Biochemist: How does a nanobody grip a site where charged helical side chains sit beside hydrophobic ones, bordered by a loop and a strand? The target is a bacterial CdiA-CT RNase A domain-containing protein from Acetobacteraceae.

Target sequence: MLKHVDPTEEYIERRFTKEKRPVVSFFTSKEEGERAIHKVLRDNASKIDTWLKNAANGSSVYVEGYSSGKGAVVIENANRQRKAARRIQVTIVKKEYNGMIYYVQTVKLYQ

Starting nanobody: ELQLVESGGGLVQAGGSLTVSCAASGFTDRTLAMGWSRQAPGKERELVAYITAGGYKRYEDTVKGRFTISRDNAKNTLYLQMNSLKPEDTAMYYCARLDYTLGNFDYWGQGTQVTVSG

Co-folded model of the target and the binder:
Amino acid sequence: MLKHVDPTEEYIERRFTKEKRPVVSFFTSKEEGERAIHKVLRDNASKIDTWLKNAANGSSVYVEGYSSGKGAVVIENANRQRKAARRIQVTIVKKEYNGMIYYVQTVKLYQ
Amino acid sequence: ELQLVESGGGLVQAGGSLTVSCAASGFTDRTLAMGWSRQAPGKERELVAYITAGGYKRYEDTVKGRFTISRDNAKNTLYLQMNSLKPEDTAMYYCARLDYTLGNFDYWGQGTQVTVSG
Repeated sequence: MLKHVDPTEEYIERRFTKEKRPVVSFFTSKEEGERAIHKVLRDNASKIDTWLKNAANGSSVYVEGYSSGKGAVVIENANRQRKAARRIQVTIVKKEYNGMIYYVQTVKLYQ
Repeated sequence: ELQLVESGGGLVQAGGSLTVSCAASGFTDRTLAMGWSRQAPGKERELVAYITAGGYKRYEDTVKGRFTISRDNAKNTLYLQMNSLKPEDTAMYYCARLDYTLGNFDYWGQGTQVTVSG
């Protein structure tokens, strides 16, 4: 989910104080975020292929990978320090329809 | 910049065989699958076959058993071997790449015409 590239400090504070999130994570660079997501998907090609072969349309699967941490940040509510996010979880949903195979539903970033 | 150049089309008689090729240059790290689409006169473009980065192959129902998609990674070339061709296979054939952000195959190039007579 690339909705929030380089969010404002106000947005981050709202996630912590009003939505009571224990962690906020985001990409600071769209280009690096897309590159990281592509790498995770490519590195998990075998798992994705098995899933495409066996799963029904509308099913989801997640895959995980490591990245350089460039352009990706994790902030924990407890310390409010910006740290590099080097682990990425990508959730994809199967939708074989008119030139589509699957789409990325969510992306979660970890330290 | 990614460029896709299709070739190998031509005129062939029903029951015959033909292989079309797609030379890819300017590769990017965004390619997760490649495929072939086709468009016949007066019809919408349709996906014929795709092959994922991991090698999984899938075919549109009307071409299963007759068409084979393959890839030569050393040459950055995608192939579609078409056997037992029928007049209804007549179309412009386009090479395509999947871009995850759109969820669709993107099409580049002008295509290669396959015409099946008889």

Structural biologist: It has to pair charges while covering nonpolar surface. Every structure and binding effect here is computed, not measured. Numbering runs sequentially along each chain, without an antibody scheme, and each mutant is built on and compared with the incumbent, the best design so far.

Biochemist: Is Ala53Ile worth synthesizing for tighter binding?

Structural biologist: Likely yes: the predicted gain is large, and it becomes the incumbent. In CDR2, alanine makes no steady contact, whereas isoleucine rests against the target's helical Arg42 and Ala45, plausibly covering their nonpolar parts.

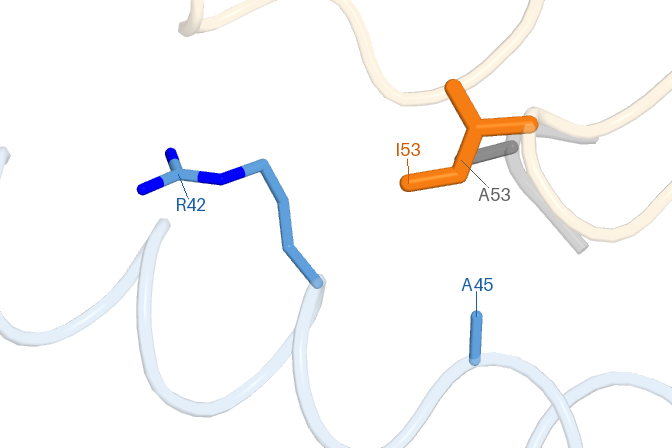
Ala53Ile, with the old side chain gray, the new one orange, and target Arg42 and Ala45 blue. Throughout, dashed lines are the polar contacts of just the one model drawn; some don't hold up in repeat predictions, and the text doesn't count them.

Biochemist: What would you anticipate from Leu102Thr?

Structural biologist: A predicted decline. This CDR3 leucine has no lasting partner, and threonine only grazes target Met100, so the contacts don't explain the loss.

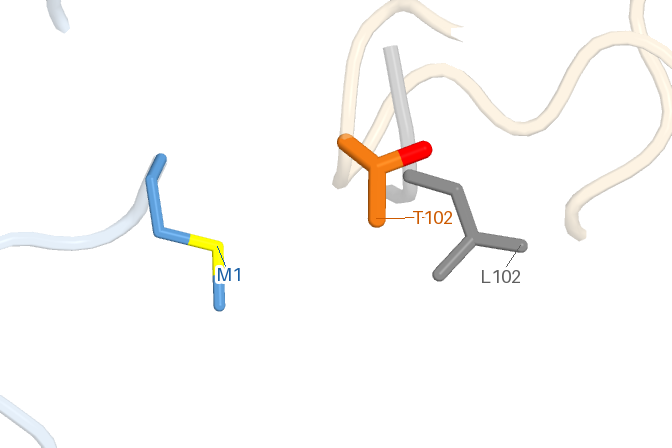
Leu102Thr with target Met1.

Biochemist: Plainly, does Thr52Lys help or harm?

Structural biologist: It harms predicted binding greatly. The CDR2 threonine hydrogen-bonds to target Asp49, while the mutant cannot be placed reliably. Lysine's charge suits aspartate, but it may be too long here.

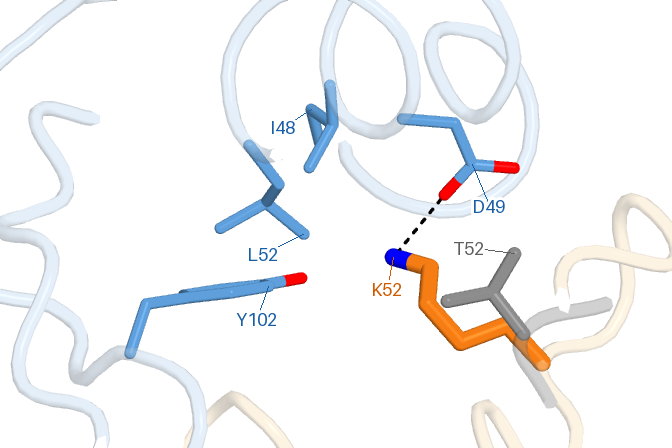
Thr52Lys with target Ile48, Asp49, Leu52 and Tyr102.

Biochemist: Is Gly103Val stronger or weaker?

Structural biologist: Neither, as modelled, so glycine stays. Valine settles against target Met100, which this CDR3 glycine merely brushes, but binder Thr101 and Phe105 lose packing, perhaps cancelling the gain.

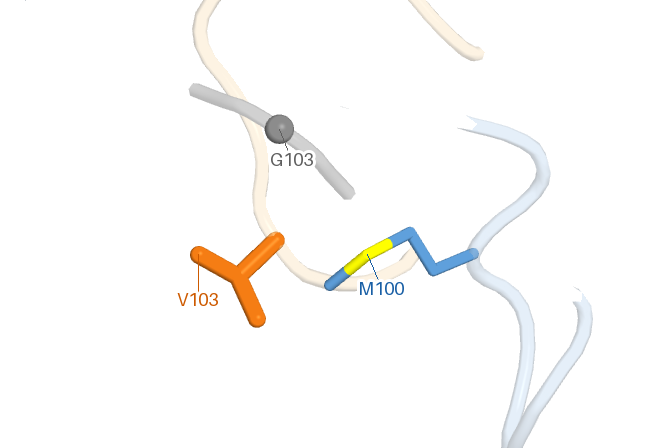
Gly103Val with target Met100.

Biochemist: Is Tyr50His worth making?

Structural biologist: No, it is predicted to bind worse. Histidine preserves CDR2's packing against target Ile101 but loses tyrosine's hydrogen bond to target Glu96, presumably for lack of reach. Binder Phe105 also loses its backbone bond to target Gly99.

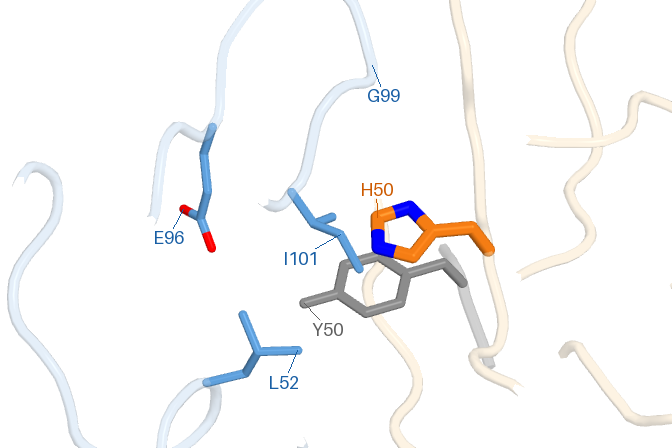
Tyr50His with target Leu52, Glu96, Gly99 and Ile101.

Biochemist: What do you expect from Gly54Tyr + Leu98Val?

Structural biologist: A steep predicted decline. In the incumbent, CDR2's Gly54 skims target Ala45 and Asp49, and CDR3's Leu98 lies against target Ile101. The mutant has no trustworthy placement. Crowding at one position or lost packing at the other could be responsible.

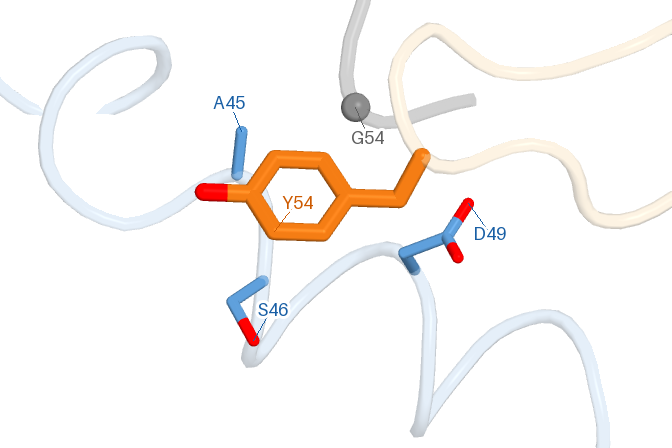
Gly54Tyr with target Ala45, Ser46 and Asp49.

Biochemist: Does Tyr56Arg + Asn104Lys help or harm?

Structural biologist: It harms severely in the prediction. CDR2's Tyr56 lies across target Asp49, Leu52 and Lys53, with a backbone hydrogen bond to Asp49; arginine hardly engages them. The CDR3 lysine packs against target Gly99 and Met100, which asparagine only grazes. I suspect the lost ring, though neither swap is isolated.

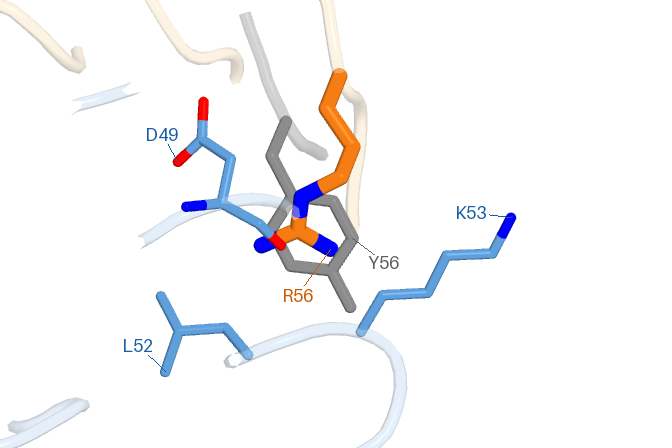
Tyr56Arg with target Asp49, Leu52 and Lys53.

Biochemist: Pick a word for Tyr100Thr: stronger or weaker?

Structural biologist: Neither; computed binding is about equal, and tyrosine stays. This CDR3 ring covers target His38, Leu41 and Val104, while threonine holds nothing steadily. The contacts don't explain why that costs so little.

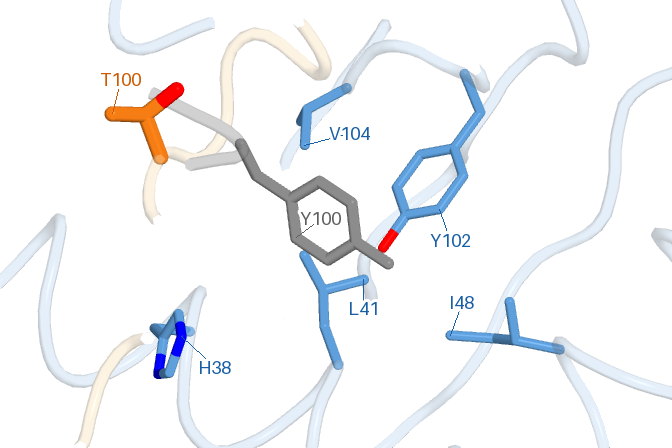
Tyr100Thr with target His38, Leu41 and Val104.

Biochemist: Would Leu32Asp + Asn104Ser repay synthesis?

Structural biologist: Probably not; predicted binding looks unchanged. In CDR1, aspartate trades leucine's packing against target His38 and Leu41 for a hydrogen bond to that histidine, while serine meets target Met100. CDR3 gains backbone bonds as CDR1 loses other contacts, which may balance out.

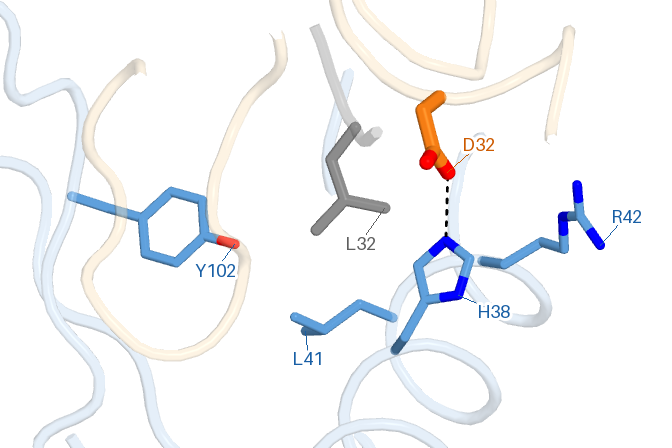
Leu32Asp with target His38, Leu41, Arg42 and Tyr102.

Biochemist: What outcome would you anticipate for Gly54Lys?

Structural biologist: A large decline in modelled binding. Lysine turns a glancing contact with target Asp49 into packing and a backbone hydrogen bond. However, binder Leu32 shifts off target Leu41, and binder Arg30 loses its salt bridge to target Glu34. As with tyrosine here, bulk may disturb how the nanobody sits.

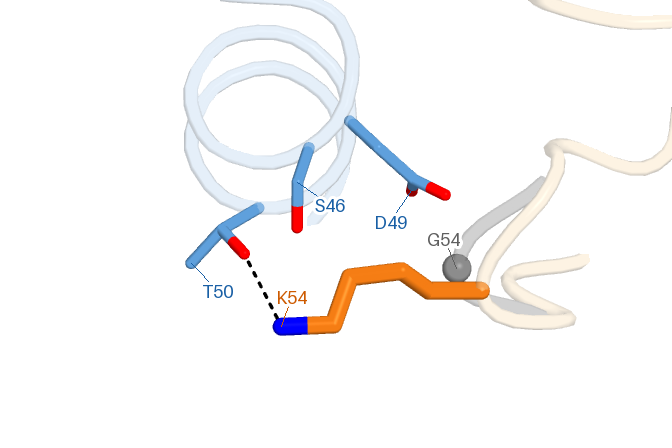
Gly54Lys with target Ser46, Asp49 and Thr50, the old binder laid onto the new pose.

Biochemist: Tell me whether Gly103Phe helps or harms.

Structural biologist: Neither, really, by prediction, so it isn't kept. The ring reaches target Leu41 and the strand from Tyr102 to Val104, well beyond glycine's light touch. Binder Tyr100 loses that leucine and CDR1 loses polar contacts, suggesting an even trade.

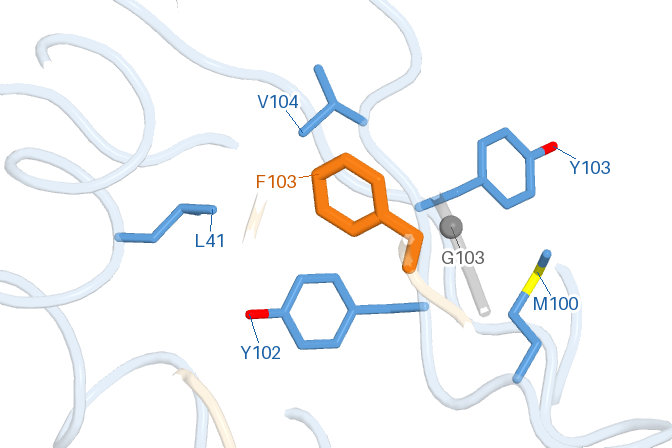
Gly103Phe with target Leu41, Tyr102, Tyr103 and Val104.

Biochemist: Stronger or weaker with Tyr50Lys?

Structural biologist: Predicted to be much weaker. No dependable pose emerges. Lysine could in principle pair with target Glu96, but alongside the histidine result, this suggests the site prefers tyrosine's combination: a ring against target Ile101 and a hydroxyl reaching the glutamate.

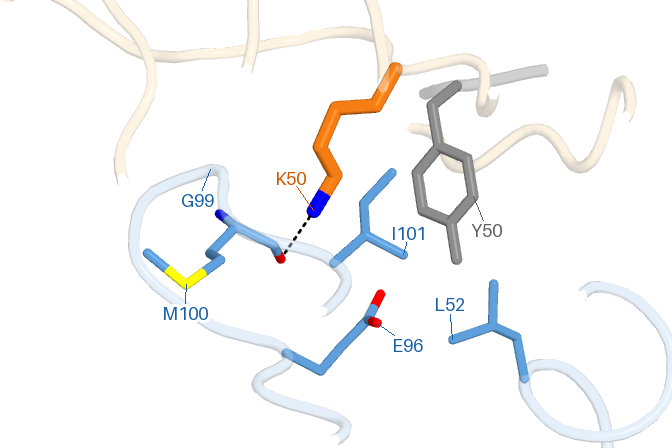
Tyr50Lys with target Leu52, Glu96 and Ile101.

Biochemist: Should I synthesize Thr31Ile for tighter binding?

Structural biologist: Likely yes; it is predicted to bind better and becomes the incumbent. Neither residue at this CDR1 position holds the target steadily, so the effect may be indirect. Binder Tyr100 and Gly103 gain backbone pairing with target Val104 and Ile101 respectively, and binder Arg30 gains a salt bridge to target Glu31, although binder Phe105 loses its backbone bond.

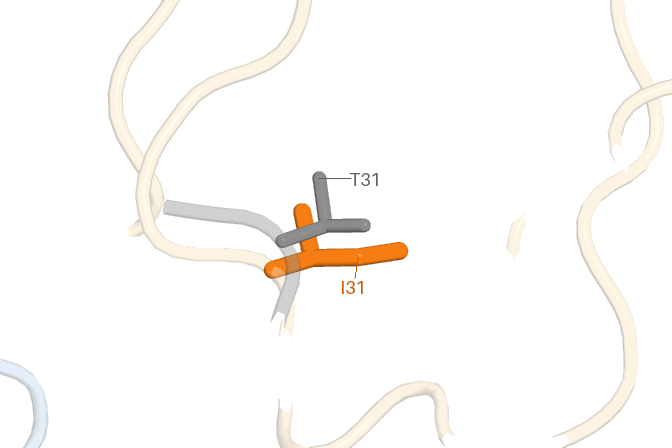
Thr31Ile, with no target residue close enough to draw.

Biochemist: What would you expect of Ile53Tyr + Asn104Lys?

Structural biologist: A predicted improvement, and both swaps carry forward. Tyrosine, like isoleucine, lies against target Arg42, and aromatic rings suit arginine's flat, charged end. Lysine firms up asparagine's faint contact with target Met100. Binder Asp29 gains a salt bridge to target Arg35, and binder Tyr100 a hydrogen bond to target Glu34. Neither swap can take sole credit.

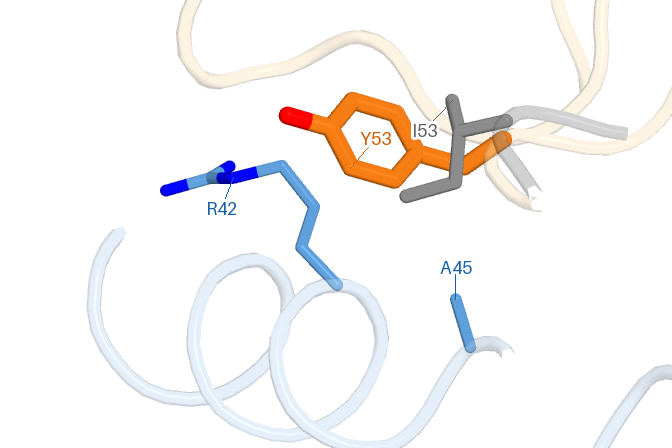
Ile53Tyr with target Arg42 and Ala45.

Biochemist: Does Arg30Phe help or harm?

Structural biologist: It harms computed binding. Phenylalanine keeps CDR1's contacts with target His38 and removes a like charge near target Arg35. Yet the newly gained bonds of binder Asp29 and Tyr100 disappear, which may outweigh that relief, even with Asp29 switching to target Arg42.

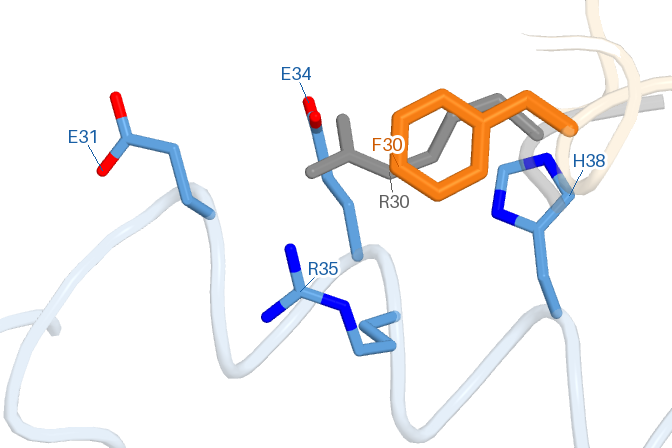
Arg30Phe with target Glu31, Glu34, Arg35 and His38.

Biochemist: Is Ile31His + Gly103Asn stronger or weaker?

Structural biologist: Far weaker, as predicted. Histidine, like isoleucine, scarcely reaches target His38. Asparagine packs against target Tyr103, but glycine's backbone bond to target Ile101 goes, as does binder Tyr100's to target Val104. That lost pairing may matter, though the swaps' effects can't be separated.

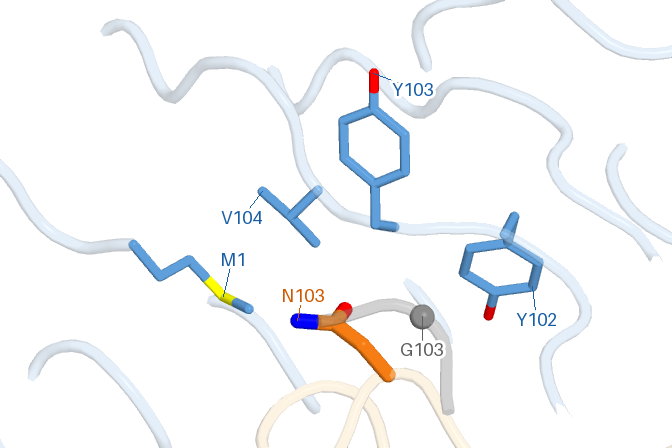
Gly103Asn with target Met1, Tyr102, Tyr103 and Val104.

Biochemist: Is Tyr53Trp worth synthesizing?

Structural biologist: Probably not; modelled binding looks unchanged, so tyrosine stays. Either ring rests on target Arg42, and the larger one finds no new partner.

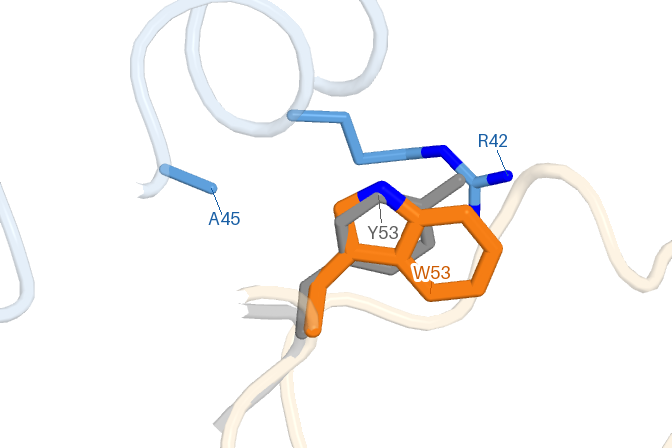
Tyr53Trp with target Arg42 and Ala45.

Biochemist: What do you anticipate from Leu32Arg?

Structural biologist: A sharp predicted decline. Leucine's packing against target His38 and Leu41 vanishes, and arginine finds no stable partner. Binder Tyr50 and Tyr53 also lose contacts. Since aspartate is tolerated in an earlier double mutant, length or positive charge near target Arg42 seems likelier to blame than lost hydrophobicity alone.

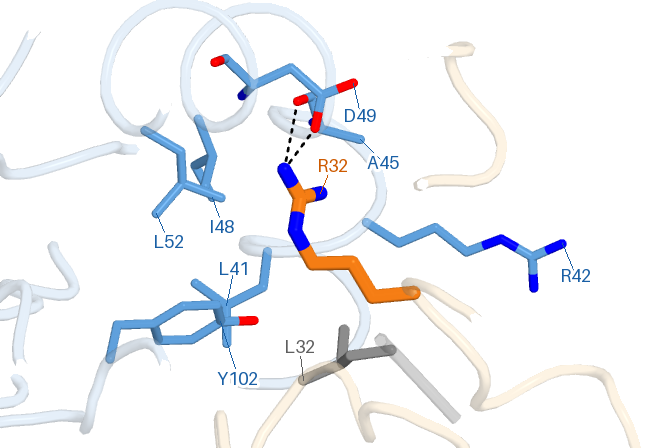
Leu32Arg with target Leu41, Arg42, Ala45 and Asp49.

Biochemist: Which design comes out best overall?

Structural biologist: The one carrying Thr31Ile + Ala53Tyr + Asn104Lys. It is predicted to bind far better than the start, with a confidently modelled interface.

Its sequence: ELQLVESGGGLVQAGGSLTVSCAASGFTDRILAMGWSRQAPGKERELVAYITYGGYKRYEDTVKGRFTISRDNAKNTLYLQMNSLKPEDTAMYYCARLDYTLGKFDYWGQGTQVTVSG

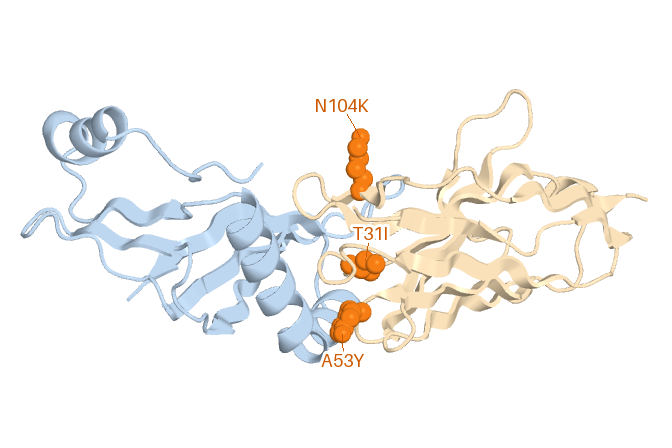
The whole final complex, target pale blue and binder pale orange, with side chains that differ from the start as orange spheres.

Biochemist: So what does this target want from a binder?

Structural biologist: The predictions favor a closely fitted CDR2: Tyr50 spanning target Glu96 and Ile101, compact Thr52 bonding to target Asp49, a bulky hydrophobic or aromatic residue at 53 against target Arg42, glycine at 54, and probably a ring at 56 over target Leu52 and Lys53. Binder Arg58 adds a salt bridge to target Glu96, though no mutant tests it.

In CDR1 they favor Arg30 and Ile31, with Leu32 against the helix. CDR3 covers target Ile101 with Leu98 and Phe105 and pairs its backbone with the target's loop and strand. Its positions 100 and 103 tolerate some swaps without gain, while 102 prefers leucine to threonine.

On the binder, they argue against lysine at 50, 52 or 54, histidine at 50, arginine at 32 and phenylalanine at 30. A nearby acidic target residue is not reason enough to add a long positive side chain.